The target is peptidyl-tRNA hydrolase from Oppiella nova.

Target sequence: MTKNLVQYIVVRGDLKWPTGALIGNACHASVAAIVKHMSTDPETQEYVSQLDSMTKVVLKADSADILQDVCHRLDQNSVKYYLWREQPEDIITCVATTPKPRDLLKPLLSHLKLFK

Starting minibinder sequence: SPGLSLEEQERALAAARDETMRRVTALSRQARELREQMKAGNASPEVQARYAGVMRALAPLQRQLERINDAEDEVEEEMARQQ

A model of the two together, with the target as the first chain:
């Protein structure tokens, strides 16, 4: 693996939703981030070309405001992402980055804890 | 902290995280509101200075969360070694 590519997913931990619903929402964001950028982003293309090693890191956000702060930090660093808004609740639930080197993403997100 | 059990240290770190996260959340909201004002054309020097102040206050709190994360990892590792 030439760049140690990772997709980070930040998921709301404050919603008191069933675990399966949170997992489904993370999958929505993950797929949407990939599909939206696949045709134009070489790192996304490389990531999905190696089906055995599509590494992800899942972090917890304690509020919608924290998710929006994450989006702002990603924008400031030119990292593409997808912010998932779930229906029918009409709330943001998670954000998934496009795949990037871990060394680029980790410093932007290390203030958040792993979703355990 | 000297004198605390691993479980007591874990509880203290969780409380510190909660307090720090509340402050980060409030400042993040203020930063977003100020960005929206500037995007709408209200970008006076006073608004810009307020935004800079909020961002300066956010940075050390986010670094504090990183330190709390590191400390929690160390406590968890020590607890695992004691199994």
């Amino acid at each position: 693996m030439t760049k140690n590519l990772v997709q980070y997913i930040v998921v709301r931990g404050d919603l008191k939703w069933p675990t399966g619903a949170l997992i489904g929402n993370a999958c929505h964001a993950s797929v949407a981030a990939i599909v939206k950028h696949m045709s134009t982003d070489p790192e996304t293309q490389e990531y999905v070309s190696q089906l055995d090693s599509m590494t992800k890191v899942v972090l917890k956000a304690d509020s919608a405001d924290i998710l929006q702060d994450v989006c702002h930090r990603l924008d400031q660093n030119s990292v593409k992402y997808y912010l998932w808004r779930e229906q029918p609740e009409d709330i943001i639930t998670c954000v998934a980055t496009t795949p990037k080197p871990r060394d680029l993403l980790k410093p932007l997100l290390s203030h958040l804890k792993l979703f355990k | 902290s000297p004198g605390l059990s691993l479980e007591e240290q874990e509880r203290a770190l969780a409380a510190a995280r909660d307090e720090t996260m509340r402050r980060v959340t409030a400042l993040s909201r203020q930063a977003r509101e100020l960005r929206e004002q500037m995007k709408a054309g209200n970008a006076s020097p006073e608004v810009q200075a307020r935004y800079a102040g909020v961002m300066r206050a956010l940075a050390p709190l986010q670094r504090q969360l990183e330190r709390i994360n590191d400390a929690e990892d160390e406590v968890e590792e020590e607890m695992a070694r004691q199994q």

Every structure and binding outcome here comes from computation, not measurement.

Q: The starting binder is our first parent sequence. In its second helix, Leu65 rests on target His111 and Glu72 forms a salt bridge with target Lys113. Is L65M with E72K predicted to be an improvement?

A: No, a large step backward, with no reliable bound structure. Lysine may repel target Lys113, but the two substitutions are not tested separately.

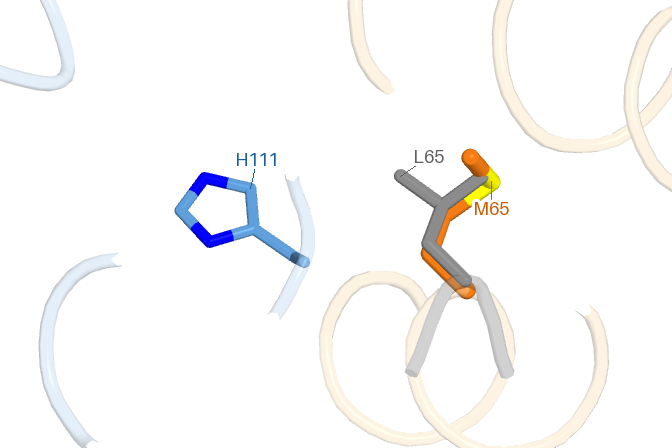
L65M beside target His111, with the old side chain gray, the new one orange and the target blue. Throughout, dashed lines are the polar contacts of just the one model drawn; the text goes by what most predictions agree on, which may be fewer bonds.

Q: Binder Ala26, in helix 1, makes no lasting contact, while Asn69, in helix 2, hydrogen-bonds to the backbone of target Ser110 and His111. Is the A26F, N69L variant predicted to bind less or more avidly?

A: Far less avidly, and it cannot be placed with confidence. Leucine's side chain cannot form those hydrogen bonds, which may contribute.

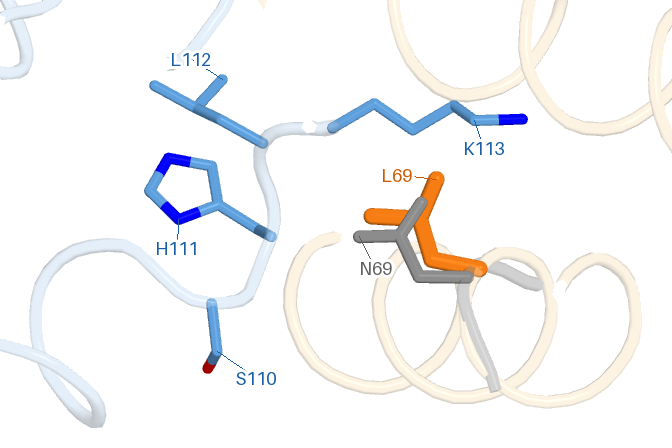
N69L overlaid on the parent pose, near target Ser110 through Lys113.

Q: Consider V24T, R32K, N69F and E76A. Binder Val24 grazes target Ile66, Arg32 engages target Asp65 and Gln68, Asn69 bonds to the target backbone, and Glu76 pairs with target Lys116. Is predicted binding raised, lowered or preserved?

A: Lowered sharply, leaving no convincing complex. Losing binder Asn69 is again a suspect, though only one of several.

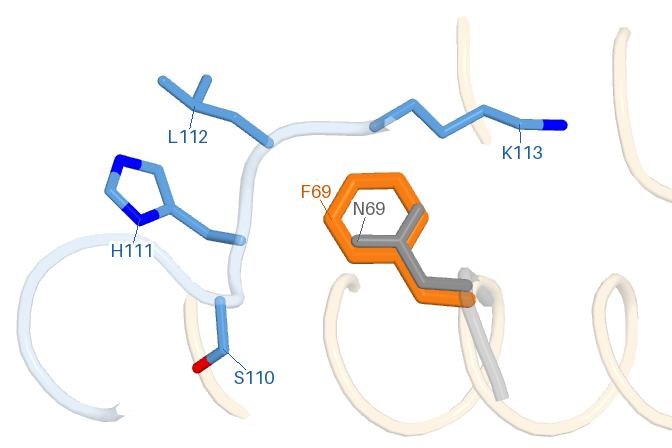
N69F superimposed on the parent pose, beside target Ser110 through Lys113.

Q: Binder Ser28, in helix 1, lies against target Asp69. What is the expected effect of S28L on binding?

A: It is expected to enhance binding greatly, and this variant becomes the parent sequence. Leu28 reaches across target Asp65, Ile66 and Asp69, probably burying more nonpolar surface on that helix. This apparently outweighs losing the salt bridge from binder Arg29 to target Asp65.

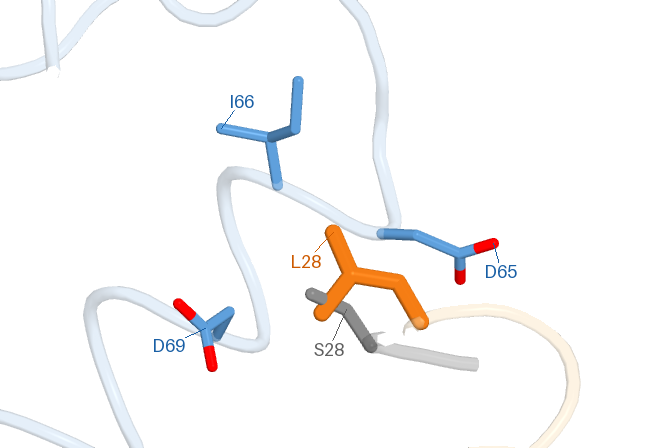
S28L with target Asp65, Ile66 and Asp69.

Q: In binder helix 2, Tyr51 skims target His72, Leu65 meets target His111, Asn69 bonds to the target backbone, and Glu76 pairs with target Lys116. Would Y51W, L65F, N69S and E76Y tighten or loosen the modelled grip?

A: Loosen it greatly, and no dependable arrangement emerges. Serine may be too short to reach the backbone, or the larger rings may crowd the interface.

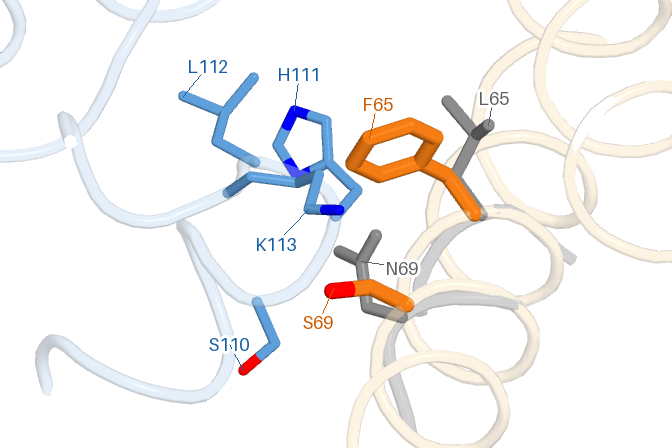
N69S and L65F laid over the parent pose, near target Ser110 through Lys113.

Q: Binder Leu28 covers target Asp65, Ile66 and Asp69, Arg29 and Met55 brush the same target helix, and Glu76 pairs with target Lys116. Is the L28F, R29M, M55F, E76V variant a predicted improvement?

A: No, a major step backward, without a trustworthy pose. A rigid ring may fit poorly where leucine sits, but this trial cannot single it out.

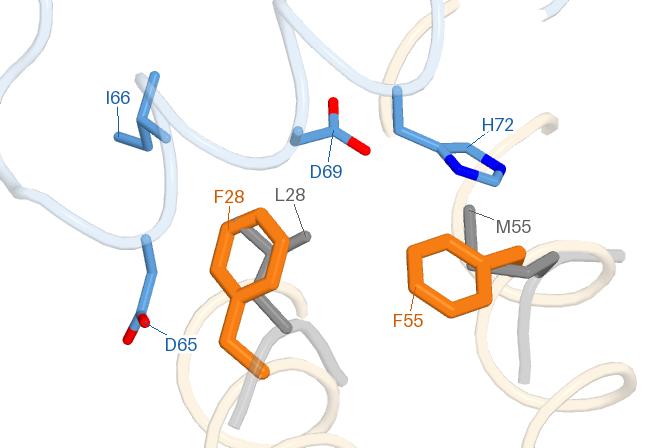
L28F and M55F with target Asp65, Ile66, Asp69 and His72.

Q: Binder Asp73, in helix 2, has no persistent target contact. Is D73E predicted to bind less or more avidly than the parent sequence?

A: About equally avidly, so the parent sequence stays. Glutamate keeps the charge and likewise finds no partner. The salt bridge from binder Glu76 to target Lys116 disappears, suggesting that it is not essential.

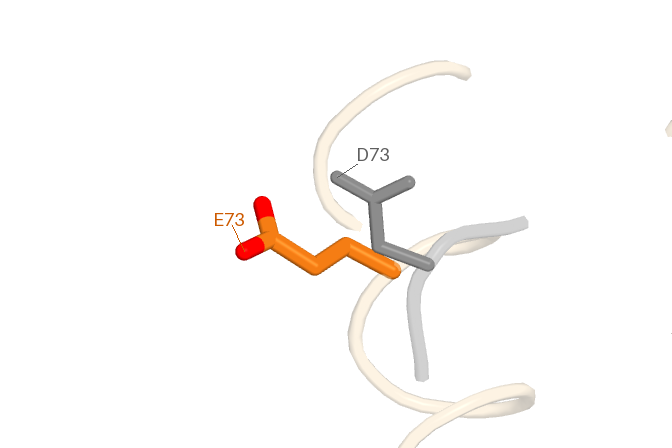
D73E, with no target residue near enough to draw.

Q: Consider Y51W, M55I, E72D and E76R. Binder Tyr51 and Met55 lightly touch target His72, while binder Glu72 and Glu76 pair with target Lys113 and Lys116. Does predicted binding rise, fall or hold?

A: It falls steeply, and the binder's placement becomes uncertain. Shortening one acid and reversing the other's charge plausibly spoils the match to the target's lysines.

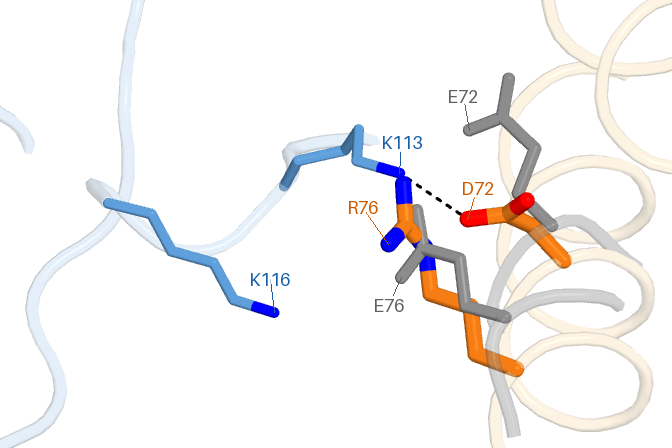
E76R and E72D with target Lys113 and Lys116.

Q: Binder Glu72 offers its negative charge to Lys113 in a target loop. What is the expected effect of E72W?

A: It is expected to diminish binding. Tryptophan lies against Lys113, and binder Arg17 gains a salt bridge to target Asp62, but these apparently do not repay the lost charge pair.

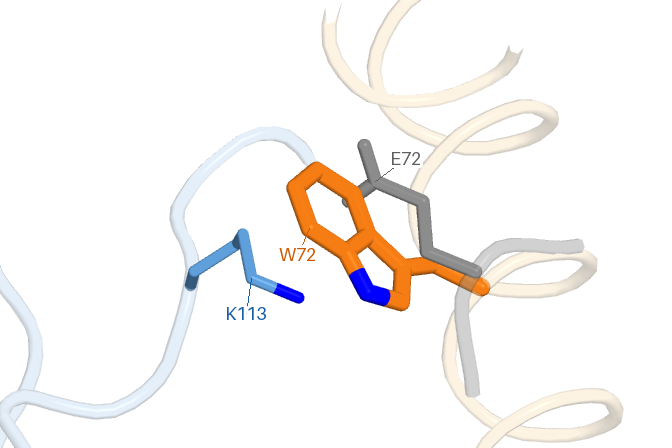
E72W beside target Lys113.

Q: Binder Gln62, in helix 2, hydrogen-bonds to target Asp69 and Arg73 and touches target His111. Binder Glu76 pairs with target Lys116. Would Q62L with E76Q tighten or loosen the predicted grip?

A: Loosen it. Leu62 contacts target Arg73 and His111 without hydrogen bonding, and binder Gln76 has no stable partner. Packing alone seems not to replace the polar interactions.

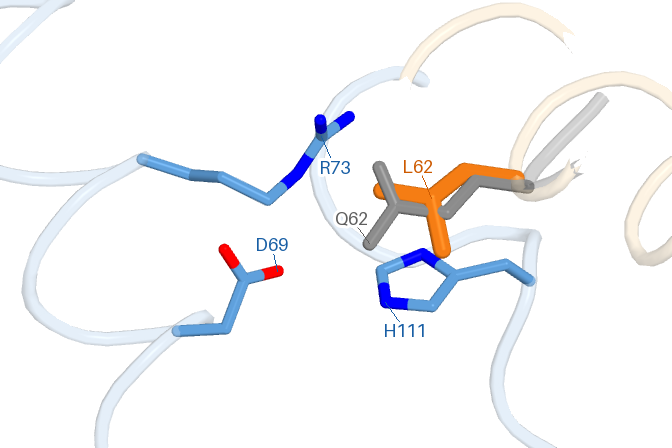
Q62L among target Asp69, Arg73 and His111.

Q: Binder Tyr51 just reaches target His72, and Leu65 leans on target His111. Is Y51G with L65D predicted to improve on the parent sequence?

A: No, it is a large setback, with no well-defined complex. Glycine may destabilize the helix, and aspartate puts a charge where nonpolar packing probably matters.

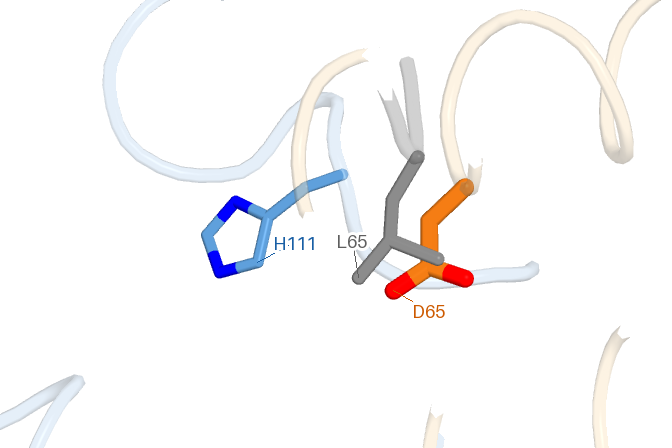
L65D next to target His111.

Q: Binder Arg17, in helix 1, lies against the like-charged target Lys113, and Leu28 covers the target helix around Ile66. Binder Leu65 and Glu66 meet target His111, with Glu66 also on target Ser110. Is the R17N, L28K, L65R, E66D variant predicted to bind less or more avidly?

A: Much less avidly, and no credible pose remains. Replacing both leucines with charged residues may cost more than relieving the repulsion gains.

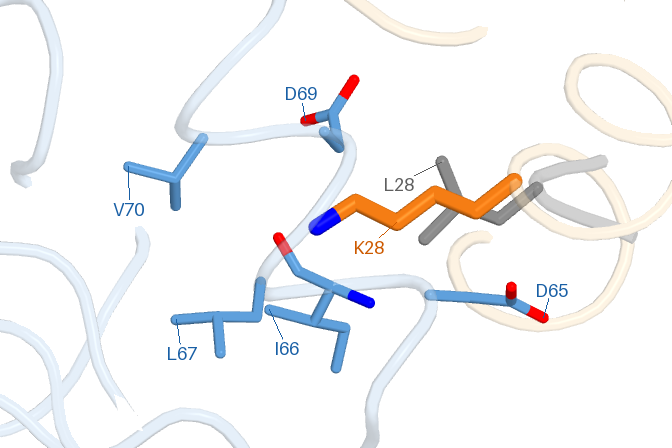
L28K overlaid on the parent pose, near target Asp65, Ile66, Asp69 and Val70.

Q: Consider M21E, R35K, Q62H and E72P. In binder helix 1, Met21 grazes target Ile66 and Arg35 grazes target Gln68. Binder Gln62 bonds to target Asp69 and Arg73, and Glu72 to target Lys113. Is computed binding raised, lowered or preserved?

A: Lowered, and the binder shifts. His62 keeps the hydrogen bonds, but Glu21 approaches the like-charged target Asp62, and the salt bridges to target Lys113 and Lys116 vanish. Poorer charge matching and a proline within a helix are plausible causes.

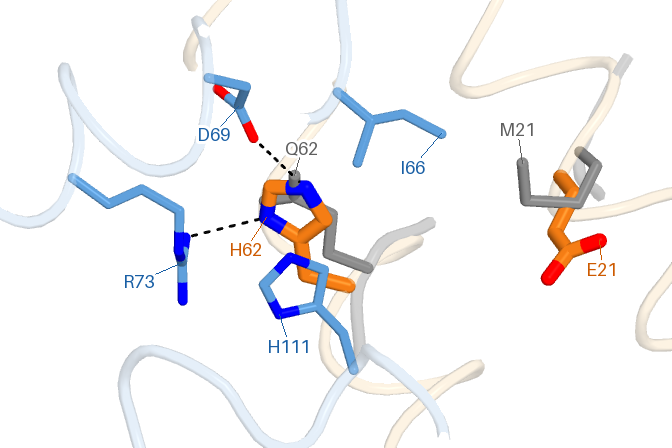
Q62H and M21E with target Ile66, Asp69, Arg73 and His111.

Q: Binder Arg32, in helix 1, forms a salt bridge with target Asp65, and Leu65 sits against target His111. What is the expected effect of R32E with L65E?

A: They are expected to diminish binding severely, and the complex cannot be modelled reliably. Glu32 probably repels target Asp65, while binder Glu65 may be costly to bury.

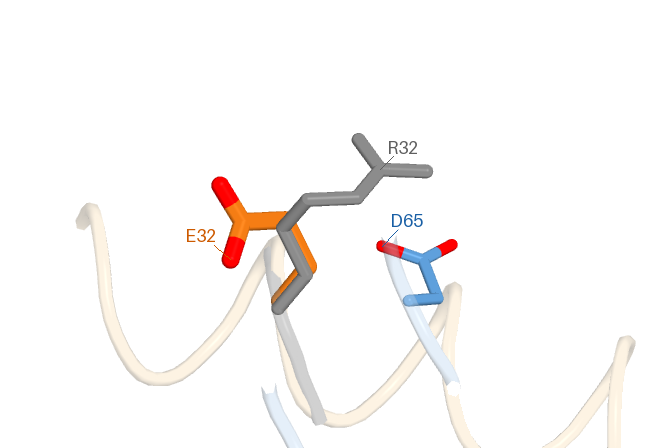
R32E placed on the parent pose, beside target Asp65.

Q: Binder Leu28 spans target Asp65, Ile66 and Asp69, and Gln62 hydrogen-bonds to target Asp69 and Arg73. Would L28N with Q62M tighten or loosen the modelled grip?

A: Loosen it greatly. Asn28 hydrogen-bonds to target Asp69 but leaves target Asp65 and Ile66. Met62 touches target Arg73 and His111 without hydrogen bonding. The lost packing and bonds likely outweigh the gains, including a salt bridge from binder Arg32 to target Asp69.

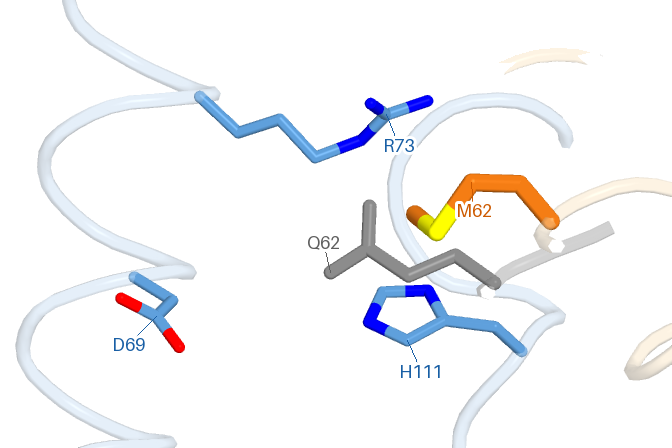
Q62M with target Asp69, Arg73 and His111.

Q: In binder helix 1, Thr25 now has no consistent contact, and Arg35 only skims target Gln68. Is T25K with R35K predicted to be an improvement?

A: Yes, an improvement, and both substitutions enter the parent sequence. Lys25 reaches target Asp62 and Ile66, while Lys35 holds no contact. A long, positive side chain may suit that partly acidic, partly nonpolar patch, though neither substitution is tested alone.

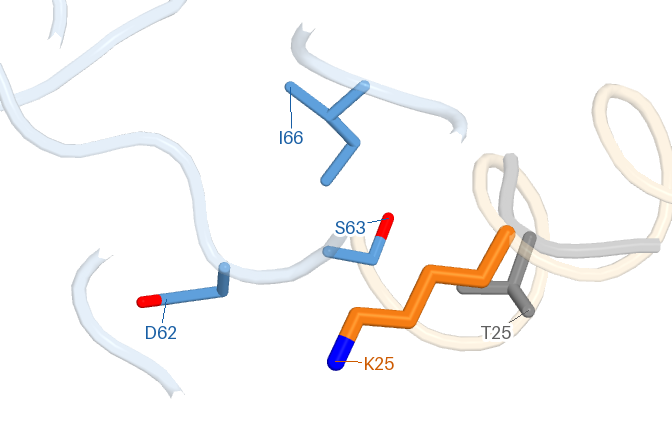
T25K near target Asp62, Ser63 and Ile66.

Q: Binder Arg29 brushes target Asp65, binder Gln37 and Ala59 lack regular partners, and binder Gln62 bonds to target Asp69 and Arg73. Is the R29K, Q37E, A59E, Q62Y variant predicted to bind less or more avidly?

A: More avidly, and all four substitutions are kept. In helix 2, Glu59 forms a salt bridge with target Arg73, while Tyr62 hydrogen-bonds to target Asp69 and lies against target Arg73 and His111. Binder Met55 settles onto target His72, and Glu66 trades contact with target His111 for a hydrogen bond to target Ser110. Lys29 and Glu37 add no contacts. Glutamate and tyrosine may together serve this patch better than glutamine alone, but the credit cannot be divided.

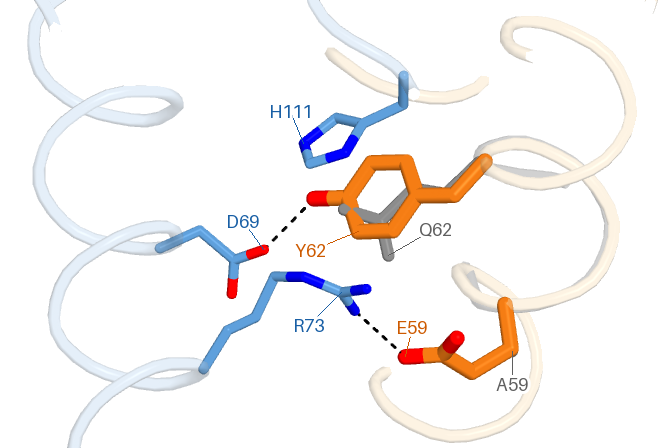
Q62Y and A59E with target Asp69, Arg73 and His111.

The best design overall carries T25K, S28L, R29K, R35K, Q37E, A59E and Q62Y, and its predicted binding is far better than that of the starting sequence.

Final sequence: SPGLSLEEQERALAAARDETMRRVKALLKQARELKEEMKAGNASPEVQARYAGVMRALEPLYRQLERINDAEDEVEEEMARQQ

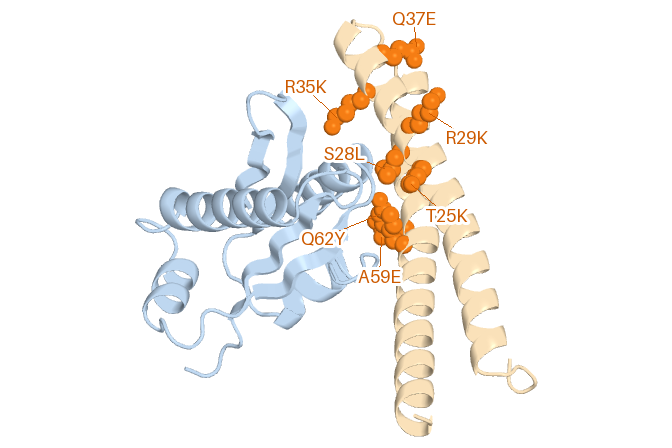
The final complex, with the target pale blue, the binder pale orange and side chains changed from the start as orange spheres.

Against the target's helix, the predictions favor leucine at binder position 28, the only gain traced to a single substitution, and arginine at 32 facing target Asp65. They also favor a side chain at 62 that both packs and hydrogen-bonds, as tyrosine does, alongside glutamate at 59 facing target Arg73. Lysine at 25 belongs to a favored pair, although its contacts are not among those of the final interface.

Along the target's loop, the predictions favor keeping binder Leu65 against target His111, Asn69 for backbone hydrogen bonds, and Glu72 opposite target Lys113, while binder Glu76 seems less important. They disfavor tryptophan at 72 and, on evidence from combined substitutions only, polar or aromatic residues at 28, acids at 21 or 32, purely nonpolar side chains at 62, charges at 65 and replacement of Asn69.